# Mutations in a minibinder against a DUF3168 domain-containing protein

The site on this DUF3168 domain-containing protein poses a problem of mixed chemistry. Its strands and an adjoining loop expose many acidic side chains, interspersed with basic, aromatic and nonpolar ones, and a 67-residue helical minibinder has to accommodate them side by side.

Target sequence: MVNPDLELQGAIVARLKARAGLTAKVAQRIYDRPPTNAPFPYVEYGESQVIRDDVGCLKSNLIYVTIHVWSQYSGGFKELKELIHEVVEALDEAPLVLPSHRLISITRQDTRHFKDPDEVTTHGVVEFVARVETPA

Starting binder sequence: GRARFLRRKARLEAEIEELGVGKAARDYLEHEADYYERNRNKPRARLAAAIVDRQLARLERFLERKR

The predicted pose of the binder on its target:
């Protein structure tokens, strides 16, 4: 039985890499740990937190996941908002298939965007919560 | 905890003013502080704090380069 957090990460990354609207912008630059000089724009699989929340006799976890998007588009937030949109459309209520767990739901919780202190880089954070059950 | 966060925020505010690095750095700090405060009492508070910690470290590295 593989860690549900890890299985969810694999399914999310695969789903993002399969989203044509996203890959048209970032190609395959969907990183777990971005290289120091990663070309912009790119996506970063961010922080997660697993909270046990059993439902009756079923083993269940709530998994909070963040997806970061990064841009240096010179015309403001346009590219960043497009990236956020593609990430949300790829993942919100997506029927992800996990190898040894069952995804009950994945839902977008929050989005936020802002300019980095360098005034050139813009950063978006897209938050999801997934309910993942583990069969008996 | 929160007391450590508030001390870190205050130190960064002072440093931003001292270095004169402008509105973007102040807005970045306030954006992260607001995010921290909005989430401190929610189930994902530890996740939010981890994100804020990373973002403040990015700001600190930026300010160090401006010295």
């Amino acid at each position: 039985m593989v860690n549900p957090d890890l299985e969810l990460q694999g399914a999310i990354v695969a789903r993002l890499k399969a989203r044509a609207g996203l890959t048209a912008k970032v190609a395959q630059r969907i990183y777990d740990r971005p290289p120091t000089n990663a070309p912009f724009p790119y996506v970063e699989y961010g922080e997660s937190q697993v909270i046990r929340d059993d439902v009756g006799c079923l083993k269940s976890n709530l998994i909070y996941v963040t997806i970061h998007v990064w841009s240096q588009y010179s015309g403001g937030f346009k590219e960043l908002k497009e990236l956020i949109h593609e990430v949300v459309e790829a993942l919100d209520e997506a029927p992800l298939v996990l190898p040894s767990h069952r995804l009950i739901s994945i839902t977008r919780q929050d989005t936020r965007h802002f300019k980095d202190p360098d005034e050139v880089t813009t950063h978006g954070v897209v938050e999801f919560v997934a309910r993942v059950e583990t069969p008996a | 905890g929160r007391a450590r966060f508030l001390r870190r925020k205050a130190r960064l505010e002072a440093e931003i003013e001292e270095l004169g690095v402008g509105k973007a750095a102040r807005d970045y700090l306030e954006h992260e502080a607001d995010y921290y405060e909005r989430n401190r009492n929610k189930p994902r508070a530890r996740l939010a704090a981890a994100i804020v910690d990373r973002q403040l470290a990015r700001l600190e590295r930026f300010l160090e380069r401006k010295r």

All structures and effects here come from comparing computer predictions, not from measurement. Each candidate is built from, and compared with, the best design so far. Its mutations are carried forward only where stated.

## Y28D, R38Q and F62L

Adding Y28D, R38Q and F62L to the binder should make binding far weaker. In helix 2, Y28 lies against target F114, D116 and P117, whereas aspartate only grazes that patch. Q38 makes no steady contact, and L62 in helix 3 keeps target P117 but loses D118. Lost aromatic packing is a plausible cause, though no mutation is isolated.

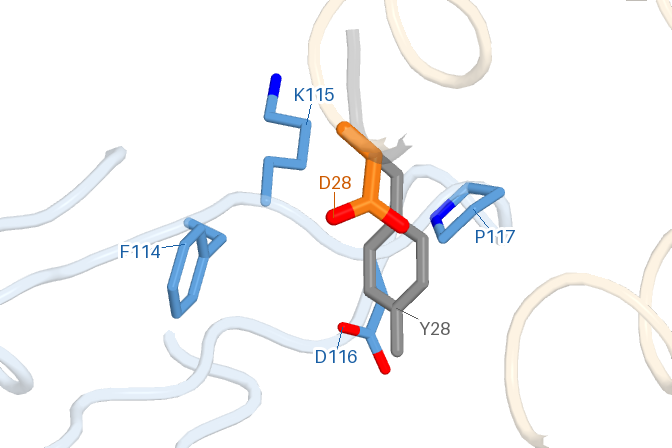
Y28D beside target F114, D116 and P117, with the old side chain gray, the new one orange and target residues blue. The close-ups each come from a single predicted structure, whose polar contacts are dashed; the text follows the consensus of the predictions, so the two can differ.

## H31E, R44N and A49E

Scoring H31E, R44N and A49E suggests better binding. E31 in helix 2 forms a salt bridge with target R112 while still touching F114. Loop residue N44 keeps target Y64 but gives up arginine's bridge to E127, and position 49 stays out of contact. The new charge pair may explain the gain, and all three mutations are carried forward.

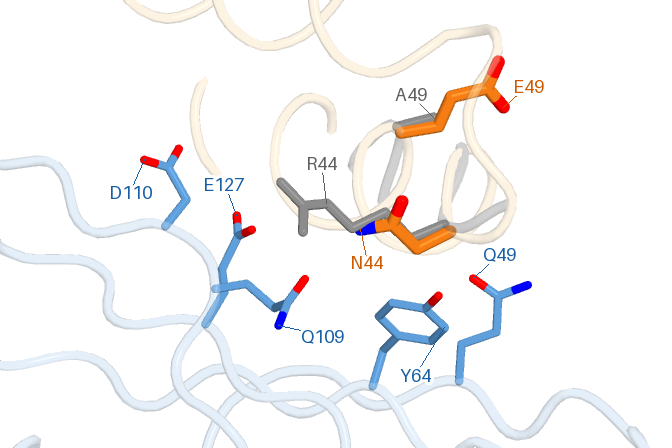
R44N and A49E, shown with target Q49, Y64 and E127.

## A25L, E32D and N44D

If A25L, E32D and N44D are made, binding is likely to be poorer. L25 in helix 2 gains packing against target P117, but the shorter D32 no longer reaches target R112, and D44 brings negative charge near target E127. That repulsion, along with packing lost elsewhere, may outweigh the gains.

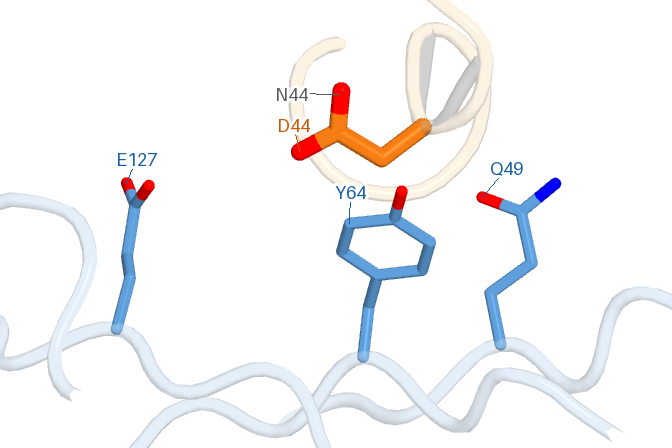
N44D near target Q49, Y64 and E127.

## I51Q

Should I51Q be adopted, the target is expected to be held more weakly. Binder I51 in helix 3 rests on target E47 and T66. Glutamine keeps the T66 contact and hydrogen bonds to target E47 and H68, but in this setting those bonds may not repay the cost of removing water from an amide.

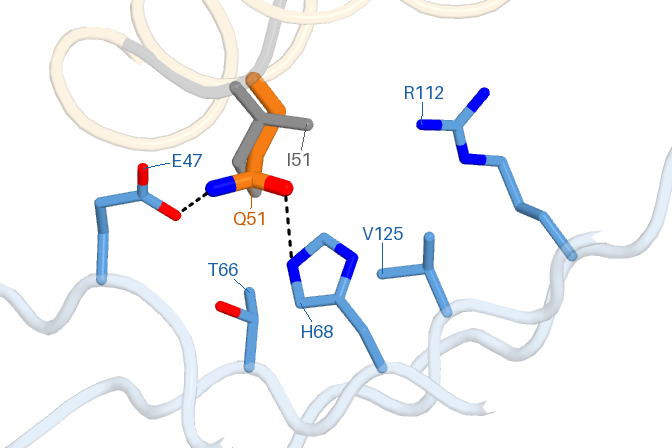
I51Q among target E47, T66 and H68.

## L47H

Following L47H, the modelled complex shows impaired binding. L47 in helix 3 sits against target E47, S48, Q49 and Y64, with a backbone hydrogen bond to Q49. Histidine retains these and adds target V65 and a hydrogen bond to T66, so the contacts alone do not explain the decline.

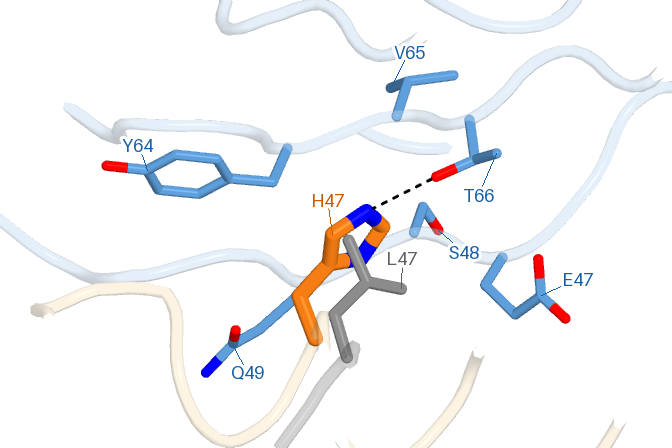
L47H against target E47, Q49, Y64 and T66.

## A25I, P43I and R46Y

Adding A25I, P43I and R46Y should weaken binding. Each firms up a marginal contact: I25 with target P117, I43 with target I51 and Y64, and Y46 with target Q49. However, binder A24, Y28 and E31 lose packing with target E119, D116 and F114 respectively, suggesting that the added bulk unsettles helix 2.

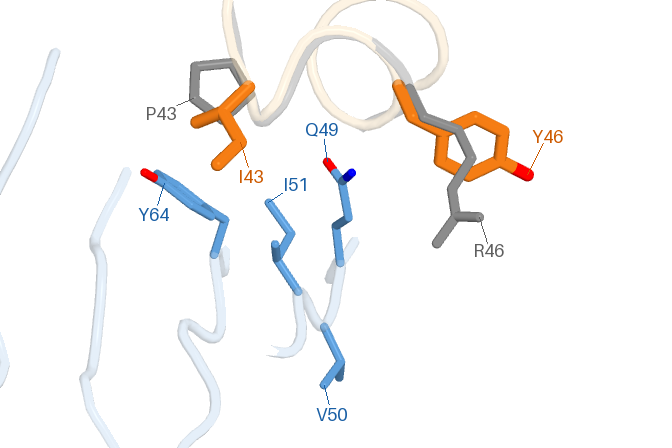
P43I and R46Y beside target Q49, I51 and Y64.

## R54H

Scoring R54H suggests poorer binding. R54 in helix 3 forms salt bridges with target E44 and E47 and a hydrogen bond with H68. Histidine, shorter and mostly neutral, scarcely reaches the two acids, which appear to favor a long, positive partner.

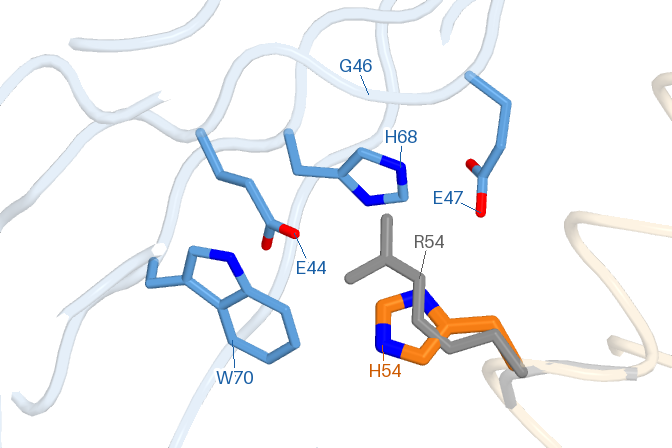
R54H facing target E44, E47 and H68.

## P43I, L47Y and R58Y

If P43I, L47Y and R58Y are made, binding is likely to suffer. I43 meets target I51, and Y47 extends leucine's contacts to target V65, T66 and E127. In helix 3, Y58 trades arginine's target W70 contact and D116 salt bridge for a D116 hydrogen bond and loop packing. The contacts identify no clear cause.

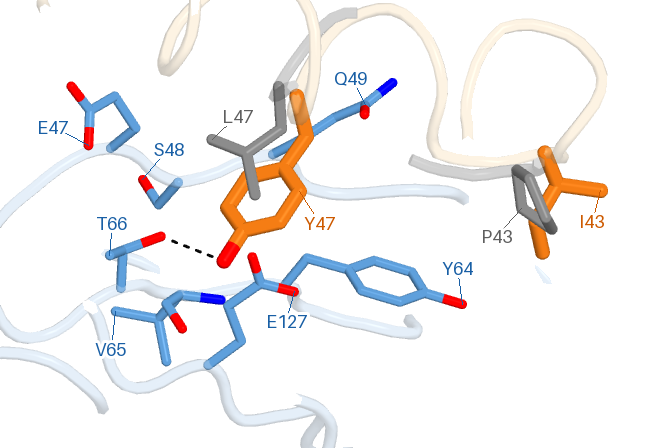
L47Y and P43I with target Q49, Y64, V65, T66 and E127.

## E32Q

Should E32Q be adopted, the target is predicted to be held more tightly. The salt bridge to target R112 becomes a hydrogen bond, and Q32 also settles against target F114, although binder Q55 loses its bond to target H123. A neutral amide may suit this partly aromatic patch better than a carboxylate. E32Q is carried forward.

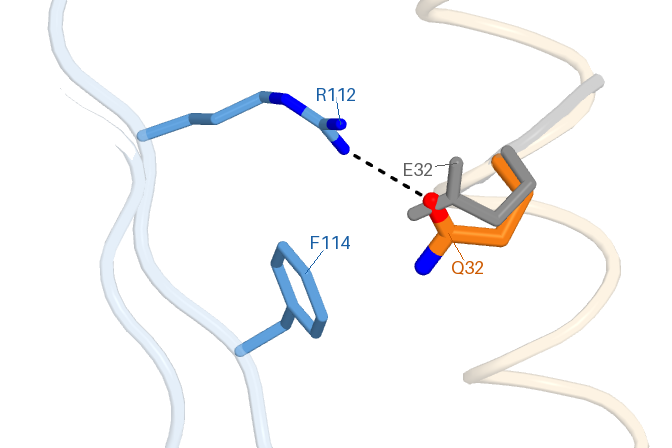
E32Q next to target R112 and F114.

## E31S

Following E31S, the complex shows weaker computed binding. Serine is too short to keep glutamate's packing on target F114 and has no charge to pair with R112. Binder Q32 also loses target F114, suggesting that these neighbors support each other.

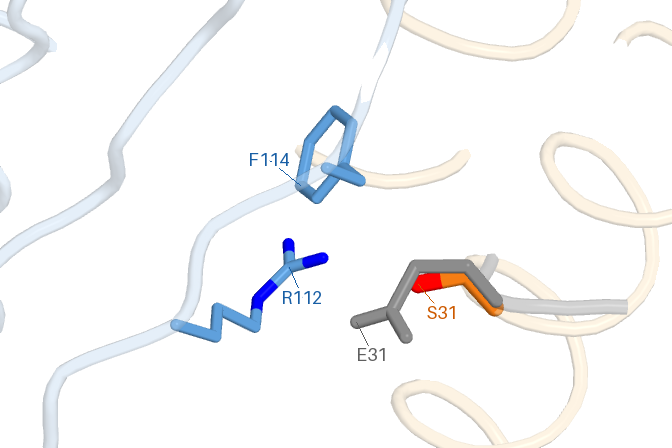
E31S beside target R112 and F114.

## L47T

Introducing L47T should loosen binding. Threonine keeps target E47 and adds a hydrogen bond to Q49, but forfeits leucine's packing against S48, Q49 and Y64. New contacts from binder P43 apparently cannot replace that nonpolar surface.

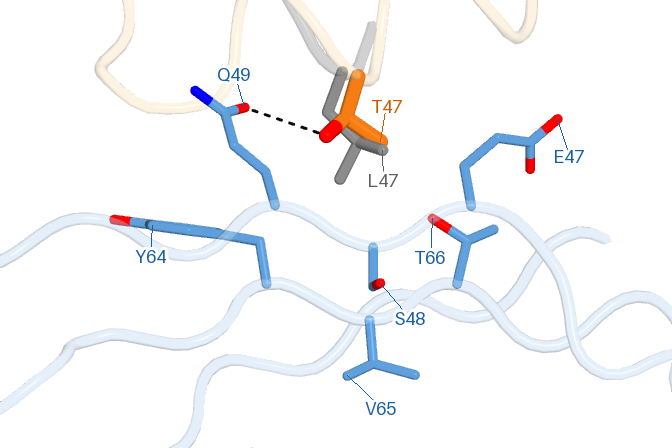
L47T over target E47, S48, Q49 and Y64.

## E31D

Scoring E31D points to poorer binding. Aspartate preserves the charge but, one methylene shorter, only brushes target R112 and F114. Binder Q32 loses its hold on both as well. Negative charge at position 31 thus seems insufficient without reach.

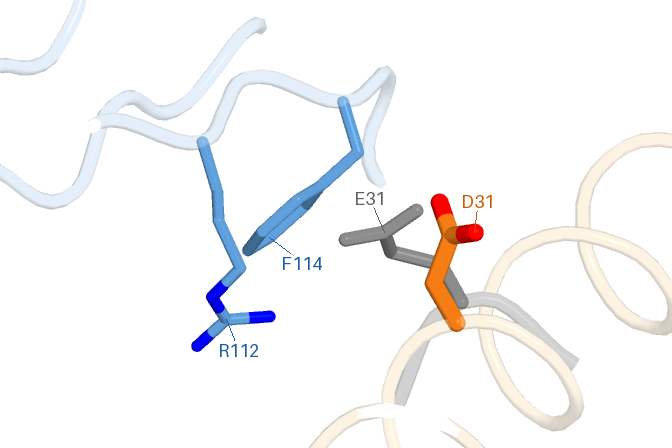
E31D near target R112 and F114.

## Q55L

If Q55L is made, binding is likely to be better. Q55 in helix 3 now makes only glancing contact with target H68 and H123, whereas leucine nestles against F114 and H123. A nonpolar side chain probably covers these rings more effectively. Q55L joins the best design so far.

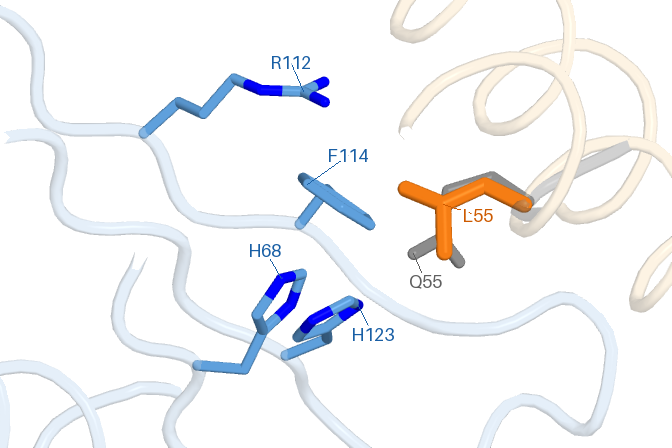
Q55L among target H68, F114 and H123.

## I51V

Should I51V be adopted, the target is expected to be held about equally tightly. The smaller valine keeps target E47 but loses T66. Binder L47 picks up that contact and P43 gains a backbone hydrogen bond to target Q49, which may compensate. Isoleucine stays.

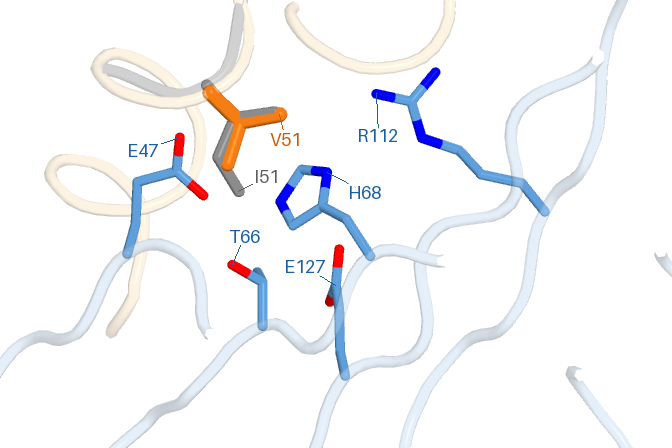
I51V beside target E47 and T66.

## Q32D, Y35E and R58Y

Following Q32D, Y35E and R58Y, the modelled complex shows greatly impaired binding. D32 loses target R112 and F114. E35 in helix 2 gains a salt bridge to target R112 but abandons tyrosine's packing and hydrogen bond with E127. Y58 rests on target D116 and P117 without arginine's bridge. The helix 2 losses may dominate, but the effects cannot be separated.

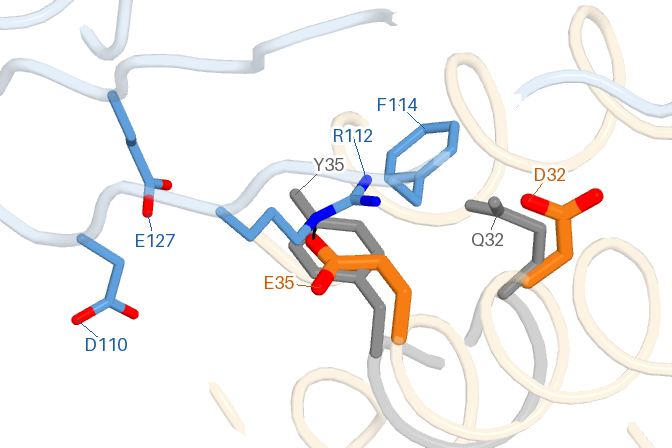
Y35E and Q32D with target R112, F114 and E127.

## I51K, L55W and R58Q

Adding I51K, L55W and R58Q should make binding weaker. K51 gains a salt bridge to target E127, W55 leaves target F114 for R112 and V125 while keeping H123, and Q58 holds target D116 by a hydrogen bond instead of a bridge. Binder R54 loses target H68 and binder F62 loses target D118, so the larger side chains may displace helix 3.

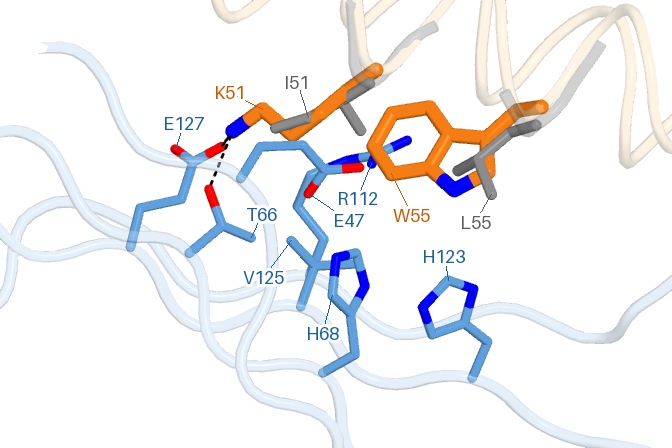
I51K and L55W among target T66, R112, H123, V125 and E127.

## I51Q in the presence of Q32 and L55

Scoring I51Q on the updated binder suggests essentially unchanged binding. Glutamine gives up isoleucine's contact with target T66, but now hydrogen bonds to E47 and R112 and touches H68, while binder P43 and L47 gain contacts. Its earlier penalty therefore appears to depend on the surrounding sequence. Isoleucine is retained.

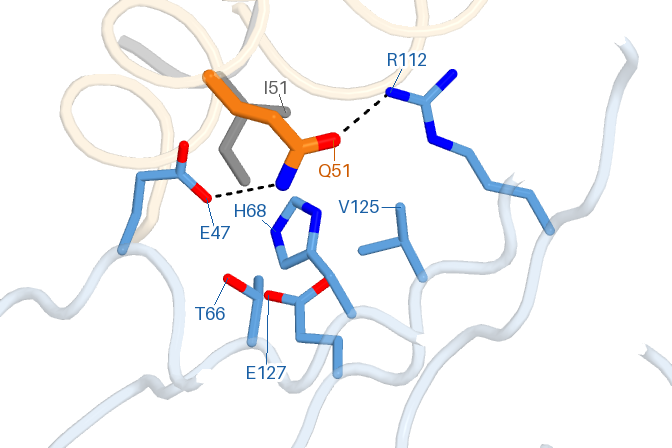
I51Q with target E47, T66, H68 and R112.

## R58D

If R58D is made, binding is likely to be comparable. Aspartate loses both the packing on target W70 and the salt bridge to D116, while binder A24 gains target P117. Arginine's contacts may contribute less than their appearance suggests. The mutation is not kept.

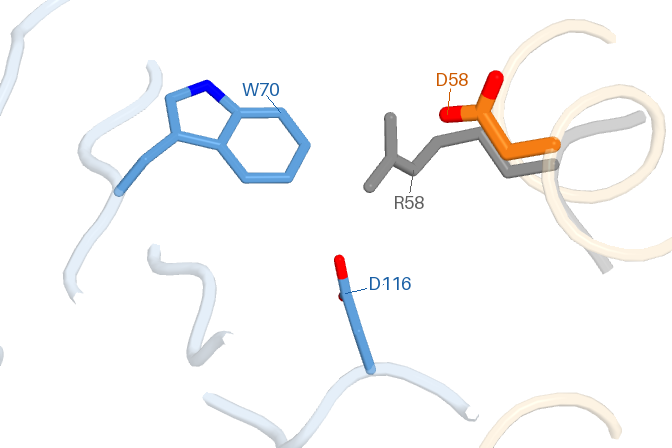
R58D near target W70 and D116.

## The combined design: H31E, E32Q, R44N, A49E and Q55L

The best design overall carries these five mutations. It is predicted to bind far better than the starting binder, and its interface is modelled with confidence.

Final binder sequence: GRARFLRRKARLEAEIEELGVGKAARDYLEEQADYYERNRNKPNARLAEAIVDRLLARLERFLERKR

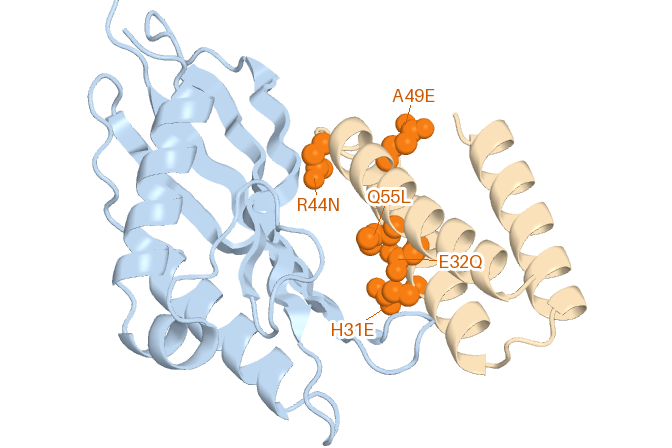
The final complex, with the target pale blue, the binder pale orange and side chains that differ from the start as orange spheres.

## What this target wants from a binder

The predictions favor a binder that surrounds target R112 and F114 with a long acid at position 31, a neutral amide at 32 and a moderately sized nonpolar residue, leucine, at 55. They also favor leucine at 47, against target Q49 and Y64, and arginine at 54, paired with target E44 and E47. Binder aromatics Y28 and F62 at the target's P117 loop, and Y35 at target E127, look worth keeping, although that evidence comes from combined mutations.

Binder position 58 appears tolerant, accepting even a charge reversal. Position 51 accepts isoleucine or valine, and glutamine in only one of two backgrounds.

The predictions argue against shortening binder residues 31 or 54, against polar replacements at 47 and, less certainly, against aspartate at 28, 32 or 44 and several bulky additions at once. Extra contacts or hydrogen bonds alone do not reliably improve predicted binding.